Side-chain changes in a minibinder against adenylosuccinate lyase

A single tryptophan stands out at the site studied here on bacterial adenylosuccinate lyase, a largely helical surface that mixes hydrophobic and charged side chains. The binder is a helical miniprotein of 91 residues. All structures and binding outcomes below come from computation, and none has been measured.

Target sequence: MELSSLTAVSPVDGRYGDKVSALRGIFSEYGLLKFRVQVEVRWLQKLAAHAAIKEVPAFAADAIGYLDAIVASFSEEDAARIKTIERTTNHDVKAVEYFLKEKVAEIPELHAVSEFIHFACTSEDINNLSHALMLKTARDEVILPYWRQTD

Starting binder sequence: HKHMSKKKKLRILKFLLDLVEELIDYLRYELGVDEEEIEEVIEEFKEIIERIKEAIEEDDDDKFLARVLALLMRFFIIYQQYRRRFRRNNQ

Predicted structure:
Amino acid sequence: MELSSLTAVSPVDGRYGDKVSALRGIFSEYGLLKFRVQVEVRWLQKLAAHAAIKEVPAFAADAIGYLDAIVASFSEEDAARIKTIERTTNHDVKAVEYFLKEKVAEIPELHAVSEFIHFACTSEDINNLSHALMLKTARDEVILPYWRQTD
Amino acid sequence: HKHMSKKKKLRILKFLLDLVEELIDYLRYELGVDEEEIEEVIEEFKEIIERIKEAIEEDDDDKFLARVLALLMRFFIIYQQYRRRFRRNNQ
């Protein structure tokens, strides 16, 4: 048995069906990292959308699109970068914060507020929301569609 | 809504059994986890698998779905827990 089947980047053969094997992309190191990035990005976007939080001004459309793309285009290379940073931080959620600070550094509007990534959140908040997203995604995008297809 | 057929539920169950076996082999052979800890993990998954089998016998799609998701989340939590432990120990 190869370890790669536990990382969810190696699809299981046709014995289990392609849709069920998609669960490995959700319940995996890659999946957890992607959902943590998503939670942190959406939190920063919420801070910017809240008029009372003047330290994080409303984002222009280009900045919103850039943040959205980080999540939508999250790759295995991005996951590997987070794992590399984690070797320095010795903290899995902190590594995600640093990864996002790197990603936004070249966009002046976002760089100006990069210290508000993870603002007022705990690592447990990020993990709990990430786990909820994993369950929701597995239910809605994999199991229920598989359930409803004709035998 | 179409009910999930027993055939589909059994196929999902087989996938879950194979997935748990892969986790156990990983813990045992890649991480070198003590057999006492391995036995505790096996027993925990056996209990969840039995509850999934019960939902199949009852033809209860909602219980089946909930128990499958519970197994997958527990699988991942255990995988991450042990992987983090051995990574921190730098063995």

Each trial alters the running best, which is initially the starting binder, and is compared with it.

1. Leucine 69 is changed to phenylalanine and leucine 72 to alanine, both in the binder's third helix. The former rests against the target's Arg139 and Ile143, the latter against its Leu23 and Phe27. Predicted binding goes down sharply, and the pair is discarded. The variant cannot be placed reliably; added bulk at one position and a cavity at the other may both spoil the fit.

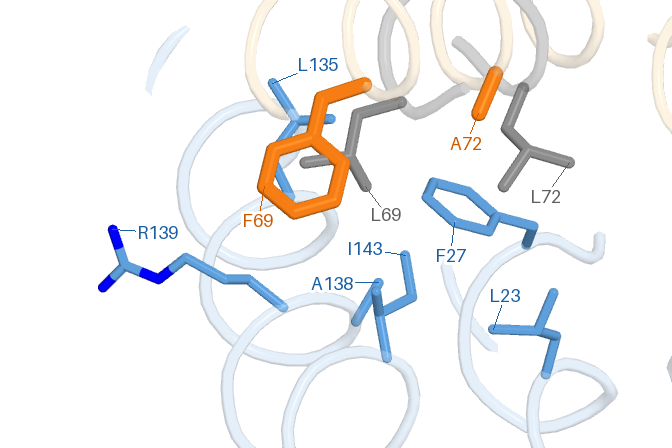
Leucine 69 to phenylalanine and leucine 72 to alanine near the target's Leu23, Phe27, Arg139 and Ile143, with old side chains gray, new ones orange and target residues blue. Only one of the repeated predictions is pictured each time, with dashes for its possible hydrogen bonds; some don't hold up in repeat predictions, and the text doesn't count them.

2. Aspartate 61, which touches the target's Trp147, is changed to isoleucine, and leucine 72 to methionine. These third-helix changes yield a looser predicted binder and are dropped. No dependable pose emerges. Methionine keeps the hydrophobicity of leucine but lacks its branch, so shape may matter beside the target's Phe27, although the other change could be responsible.

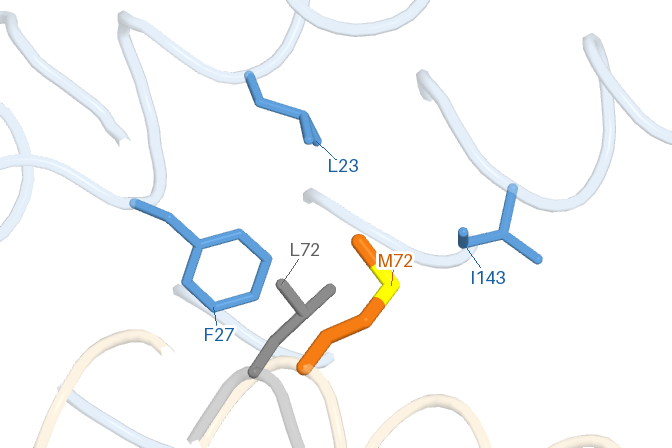
Leucine 72 to methionine, with the target's Leu23, Phe27 and Ile143.

3. Phenylalanine 15, in the first helix against the target's Tyr16 and Val20, is changed to leucine. Phenylalanine 76, in the third helix among the target's Phe27, Ser28, Leu32 and Met134, is changed to tyrosine. This variant is expected to bind less tightly than the running best and is set aside. Its placement is uncertain. Leucine offers less surface, and tyrosine brings a hydroxyl into mostly nonpolar surroundings; either could be costly.

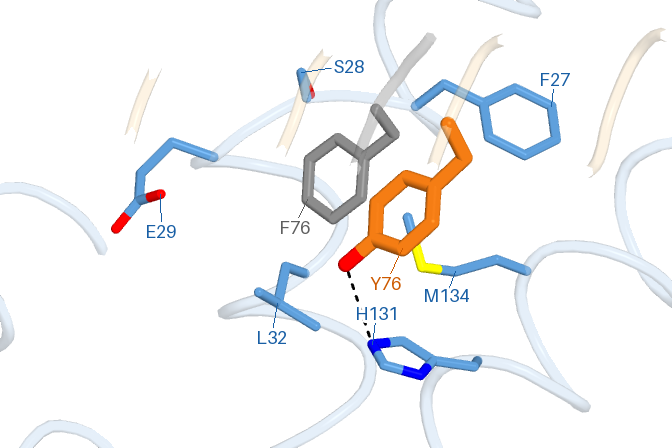
Phenylalanine 76 to tyrosine, with the target's Phe27, Ser28, Leu32 and Met134.

4. Histidine 3, in the opening loop and grazing the target's Trp147, is changed to threonine, and leucine 72 to histidine. When these changes are introduced, the modelled complex is weaker, and neither is kept. Again the pose is unresolved. A polar ring plausibly suits the target's Leu23 and Phe27 less well than leucine does.

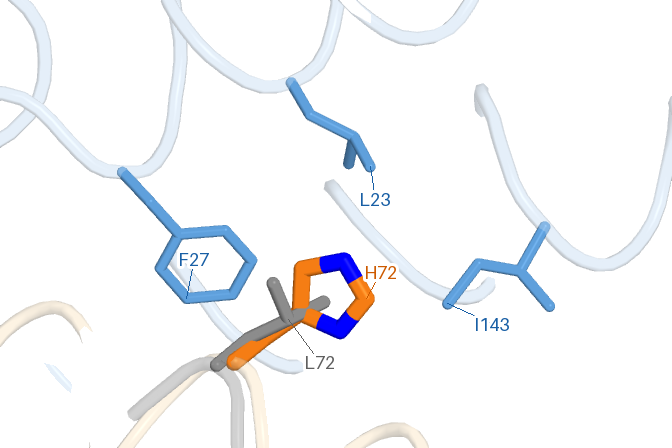
Leucine 72 to histidine, with the target's Leu23, Phe27 and Ile143.

5. Glutamate 22, which forms a salt bridge from the first helix to the target's Arg24, is changed to aspartate. Isoleucine 77, a third-helix residue without a persistent target contact, is changed to leucine. The prediction is an improvement, and this variant becomes the running best. Asp22 pairs with the target's Arg15, hydrogen-bonds to its Tyr16 and touches its Val12, while Leu77 only brushes its His131. The binder's Asp18 and Leu19 also gain contacts with that tyrosine, although its Gln80 loses a hydrogen bond to the target's Glu29. The shorter acid may seat the first helix more snugly.

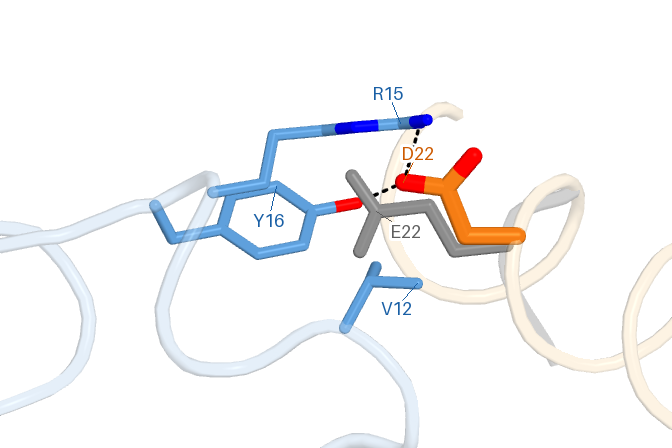
Glutamate 22 to aspartate near the target's Val12, Arg15 and Tyr16, with the earlier binder laid onto the variant's pose.

6. Leucine 23, in the first helix and just reaching the target's Pro11, is changed to aspartate. Phenylalanine 75, in the third helix against the target's Ser10, is changed to serine. Computed binding trails that of the running best, which stands. Asp23 gains a salt bridge to the target's Arg24, but Ser75 has no lasting contact, and the binder's Tyr26 leaves the target's Pro11. The new charge pair apparently fails to repay the lost packing.

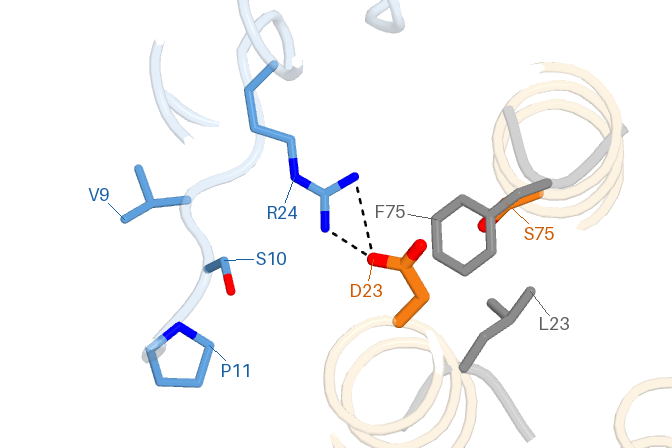
Phenylalanine 75 to serine and leucine 23 to aspartate, with the target's Ser10, Pro11 and Arg24.

7. Isoleucine 12, in the first helix against the target's Tyr146, is changed to leucine, and tyrosine 79 to phenylalanine. The third-helix tyrosine covers the target's Val9, Ser10 and Pro11 and hydrogen-bonds to the serine's backbone. Predicted binding goes up, and both changes are carried forward. Phe79 covers the same loop, suggesting that the ring matters more than the hydroxyl. Leu12 only skims the target's Trp147, but the binder's Phe64 and Leu65 now lie against it. Either change could account for the gain.

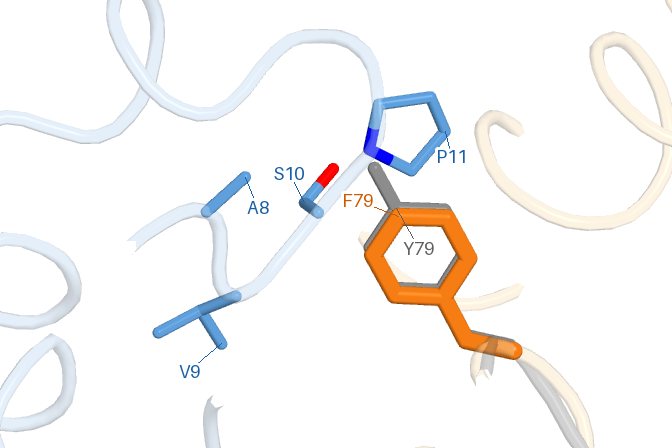
Tyrosine 79 to phenylalanine, with the target's Val9, Ser10 and Pro11.

8. Lysine 8 is changed to methionine and leucine 77, at the fringe of the target's His131, to glutamate. From the first helix, the lysine hydrogen-bonds to the backbone of the target's Trp147 and Thr150 and pairs with its Asp151. The changes yield a much looser predicted binder, with no credible pose, and are dropped. Methionine cannot replace those polar bonds, and a charge at position 77 may also disturb the binder's own packing.

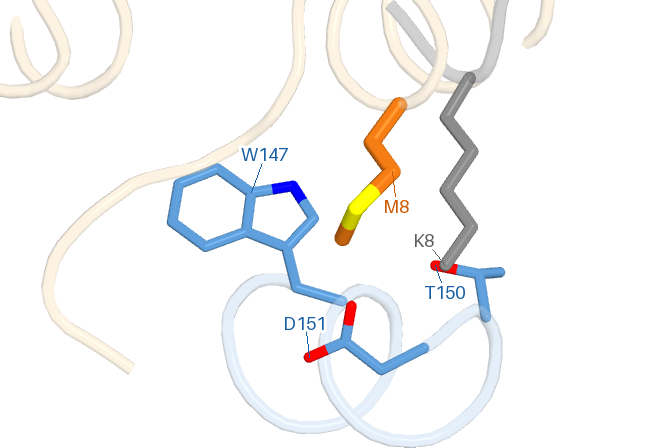
Lysine 8 to methionine, with the target's Trp147, Thr150 and Asp151.

9. Leucine 19, against the target's Tyr16, is changed to serine. Arginine 87, late in the third helix, paired with the target's Glu29 and close to its Lys83, is changed to methionine. This variant is expected to bind far less tightly and is not retained. Neither new residue holds a contact, and the binder's Asp18 and Asp22 lose their hydrogen bonds to the target's Tyr16. Leucine may support that whole cluster.

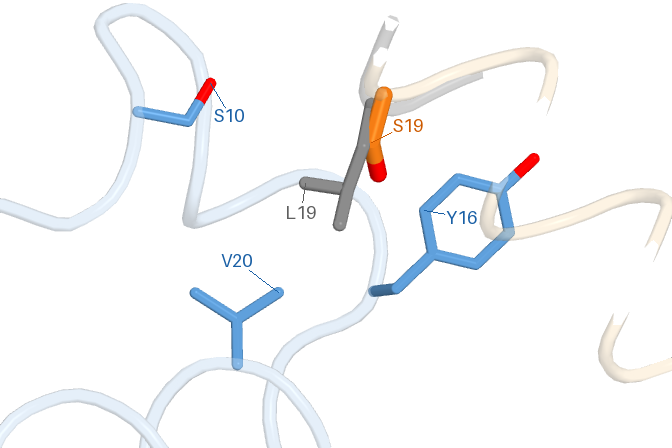
Leucine 19 to serine, with the target's Ser10, Tyr16 and Val20.

10. Methionine 4, in the opening loop against the target's Trp147, is changed to lysine. Glutamine 80, in the third helix and lightly touching the target's Ala8, Ser28 and Glu29, is changed to arginine. The modelled complex is about as tight as before, so the running best stays. Arg80 bridges the target's Glu29 and Asp92 and lies along its Leu32, though near its positive Arg36. Lys4 merely grazes the target's Asp151, and the binder's Arg83 and Arg87 lose their links to Glu29 on the target. Gains and losses may cancel.

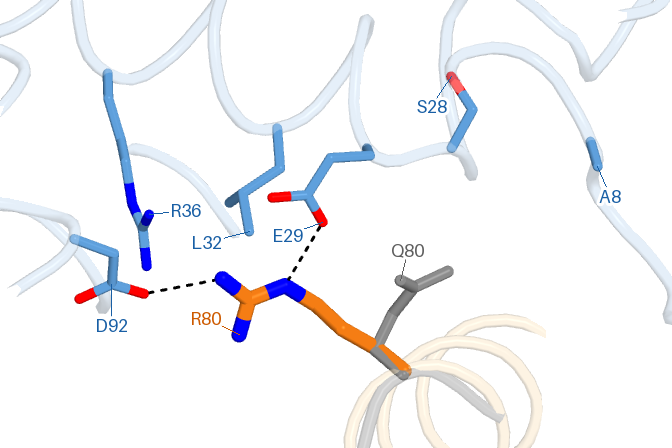
Glutamine 80 to arginine, with the target's Glu29, Leu32, Arg36 and Asp92.

11. Phenylalanine 15, against the target's Tyr16, Lys19 and Val20, is changed to aspartate, and phenylalanine 79, over its Val9 to Pro11 loop, to methionine. The prediction is a large regression, and the pair is discarded. Asp15 holds no contact, Met79 scarcely reaches the target's Val9, and the binder's Leu19 parts from the target's Tyr16. Both surfaces seem to favor a broad ring.

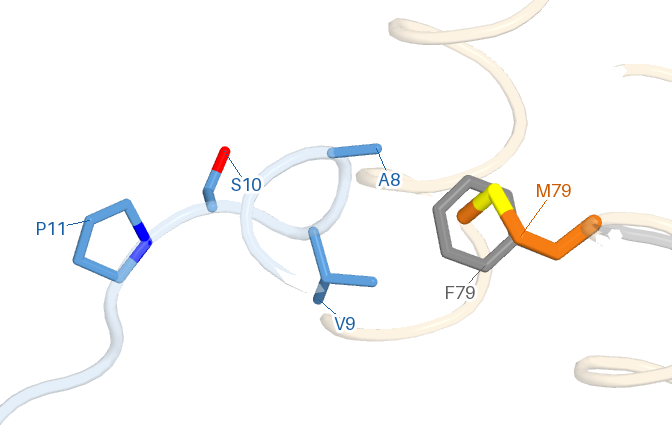
Phenylalanine 79 to methionine, with the target's Val9, Ser10 and Pro11.

12. Phenylalanine 79, on that same loop, is changed to valine, and arginine 84, a third-helix residue near the target's like-charged Lys83, to lysine. Computed binding falls far behind that of the running best, which is retained. Val79 reaches only the target's Pro11, and Lys84 brushes its Asp92. Valine is probably too small to span the loop.

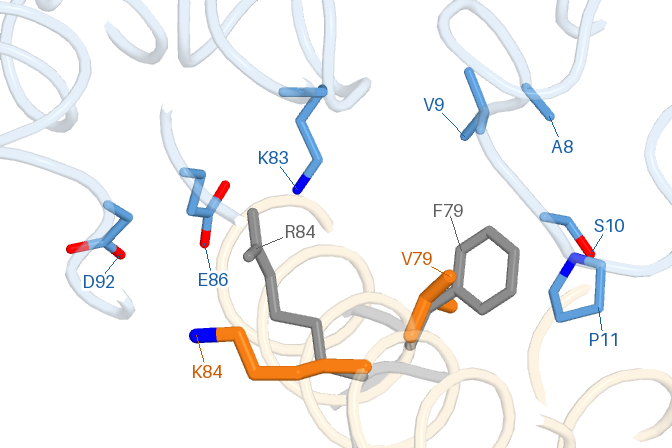
Phenylalanine 79 to valine and arginine 84 to lysine, with the target's Val9, Pro11, Lys83 and Asp92.

13. Aspartate 18, in the first helix and joined to the target's Tyr16 by a backbone hydrogen bond, is changed to leucine. Arginine 87, paired with the target's Glu29, is changed to tyrosine. Predicted binding drops steeply, and neither change is kept. Leu18 rests on the target's Tyr16, while Tyr87 finds no stable partner. As in trial 9, a positive charge near the target's Glu29 is removed, which may contribute, but the contacts do not fully explain the loss.

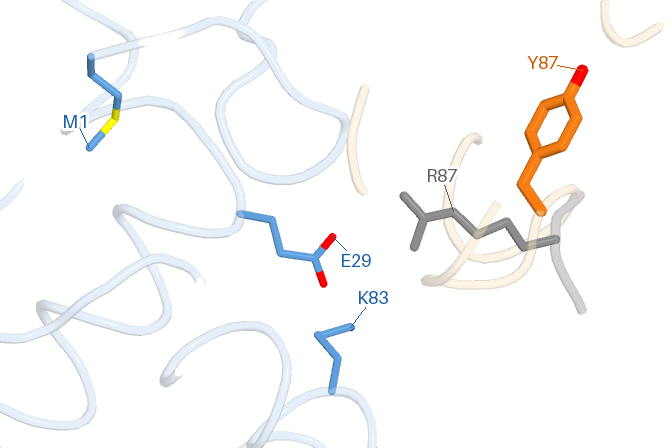
Arginine 87 to tyrosine, with the target's Met1, Glu29 and Lys83.

14. Leucine 69, against the target's Ala138 and Arg139, is changed to glutamate, and phenylalanine 75, against its Ser10, to asparagine. These changes yield a far looser predicted binder and are set aside. Glu69 forms a salt bridge with the target's Arg139 but leaves its Ala138, and Asn75 just reaches its Val9. Stripping water from a carboxylate here may cost more than the bridge returns.

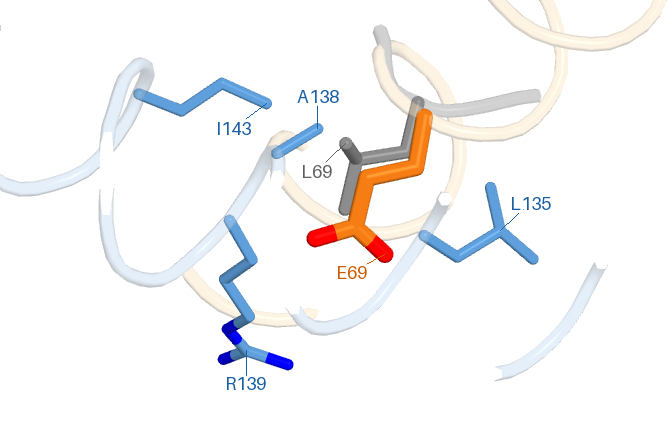
Leucine 69 to glutamate, with the target's Leu135, Ala138, Arg139 and Ile143.

15. Tyrosine 26, in the first helix against the target's Pro11, is changed to phenylalanine, and leucine 72, against its Phe27, to glutamate. This variant is expected to bind much less tightly and is dropped. It has no trustworthy pose. A charge in this hydrophobic patch is the likelier cause, since removing a hydroxyl is a milder change.

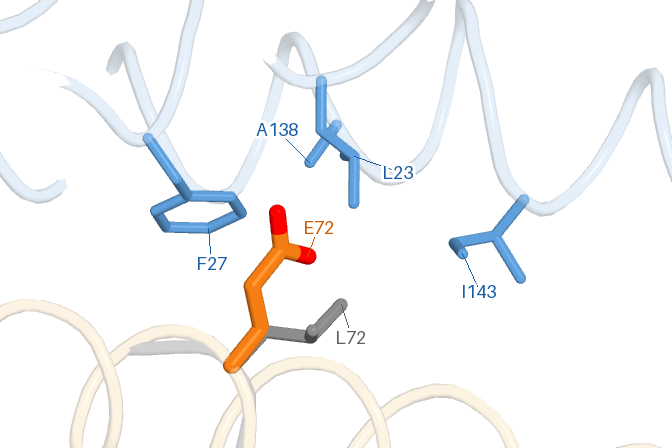
Leucine 72 to glutamate near the target's Leu23 and Phe27, with the variant laid onto the earlier design's pose.

16. Phenylalanine 75, against the target's Ser10, is changed to histidine, and glutamine 80, lightly touching its Glu29, to arginine. With these changes the modelled complex is tighter, and the variant becomes the running best. His75 skims the target's Val9 and Ser10. Arg80 again bridges the target's Glu29 and Asp92, while the binder's Arg83 and Arg87 give up their salt bridges. The difference from trial 10 may reflect keeping Met4 in the binder or adding His75; neither is tested separately.

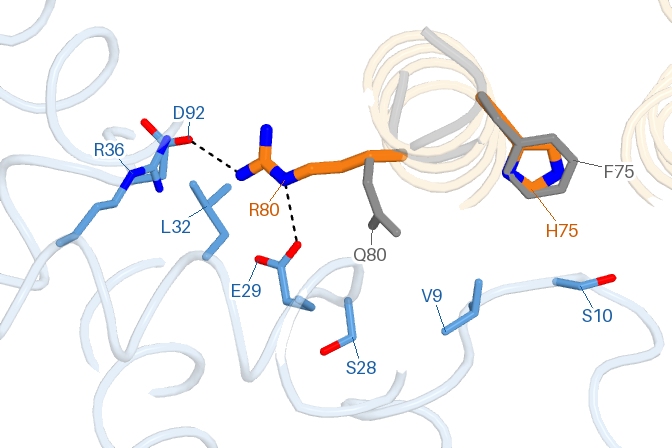
Glutamine 80 to arginine and phenylalanine 75 to histidine, with the target's Val9, Ser10, Glu29 and Asp92.

17. Serine 5, in the opening loop, is changed to lysine, and glutamate 50, in the second helix, to aspartate. Neither original residue keeps contact with the target. The prediction is essentially no change, and the running best stands. Lys5 grazes the target's Asp151 and Asp50 stays clear, so both are probably too peripheral to matter.

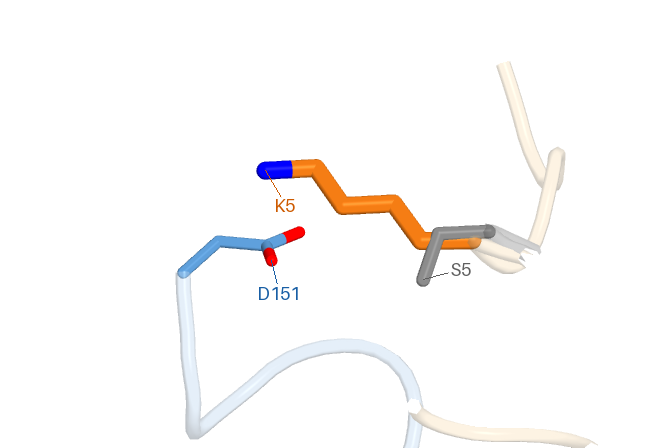
Serine 5 to lysine, with the target's Asp151.

The best design overall is that of trial 16, carrying Leu12, Asp22, His75, Leu77, Phe79 and Arg80. Its interface is modelled with confidence, and it is predicted to bind far better than the starting binder.

Final binder sequence: HKHMSKKKKLRLLKFLLDLVEDLIDYLRYELGVDEEEIEEVIEEFKEIIERIKEAIEEDDDDKFLARVLALLMRHFLIFRQYRRRFRRNNQ

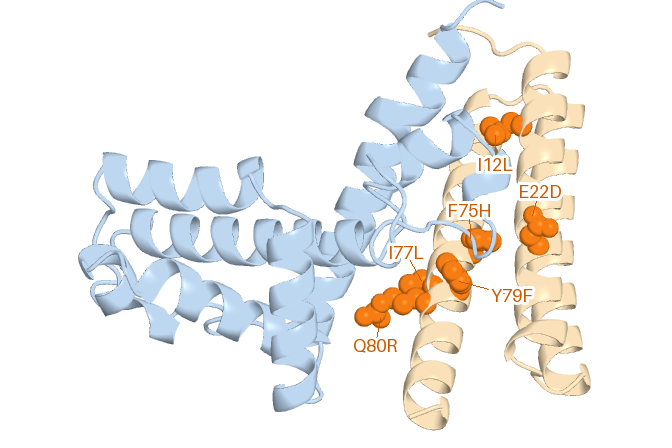
The whole final complex, with the target pale blue, the binder pale orange and side chains that differ from the start shown as orange spheres.

Because changes come in pairs, preferences at single positions remain inferences. The predictions favor a hydrophobic third helix, with the binder's Leu69, Leu72, Met73 and Phe76 covering the surface around the target's Phe27, Met134 and Ala138, and Phe79 spanning the target's Val9 to Pro11 loop. Around the target's Tyr16, they favor a ring at binder position 15, leucine at 19 and aspartates at 18 and 22, the last also reaching the target's Arg15. The target's Trp147 is served by the binder's Met4 and Phe64, with Lys8 bonding to its backbone. Arginine at binder position 80 suits the target's Glu29 and Asp92, at least alongside His75, and arginine is best kept at 87 despite its lost salt bridge. The predictions disfavor replacing the leucines at 69 and 72, removing the ring at 15 or 79, putting serine or asparagine at 75, and trading hydrophobic packing for an isolated salt bridge.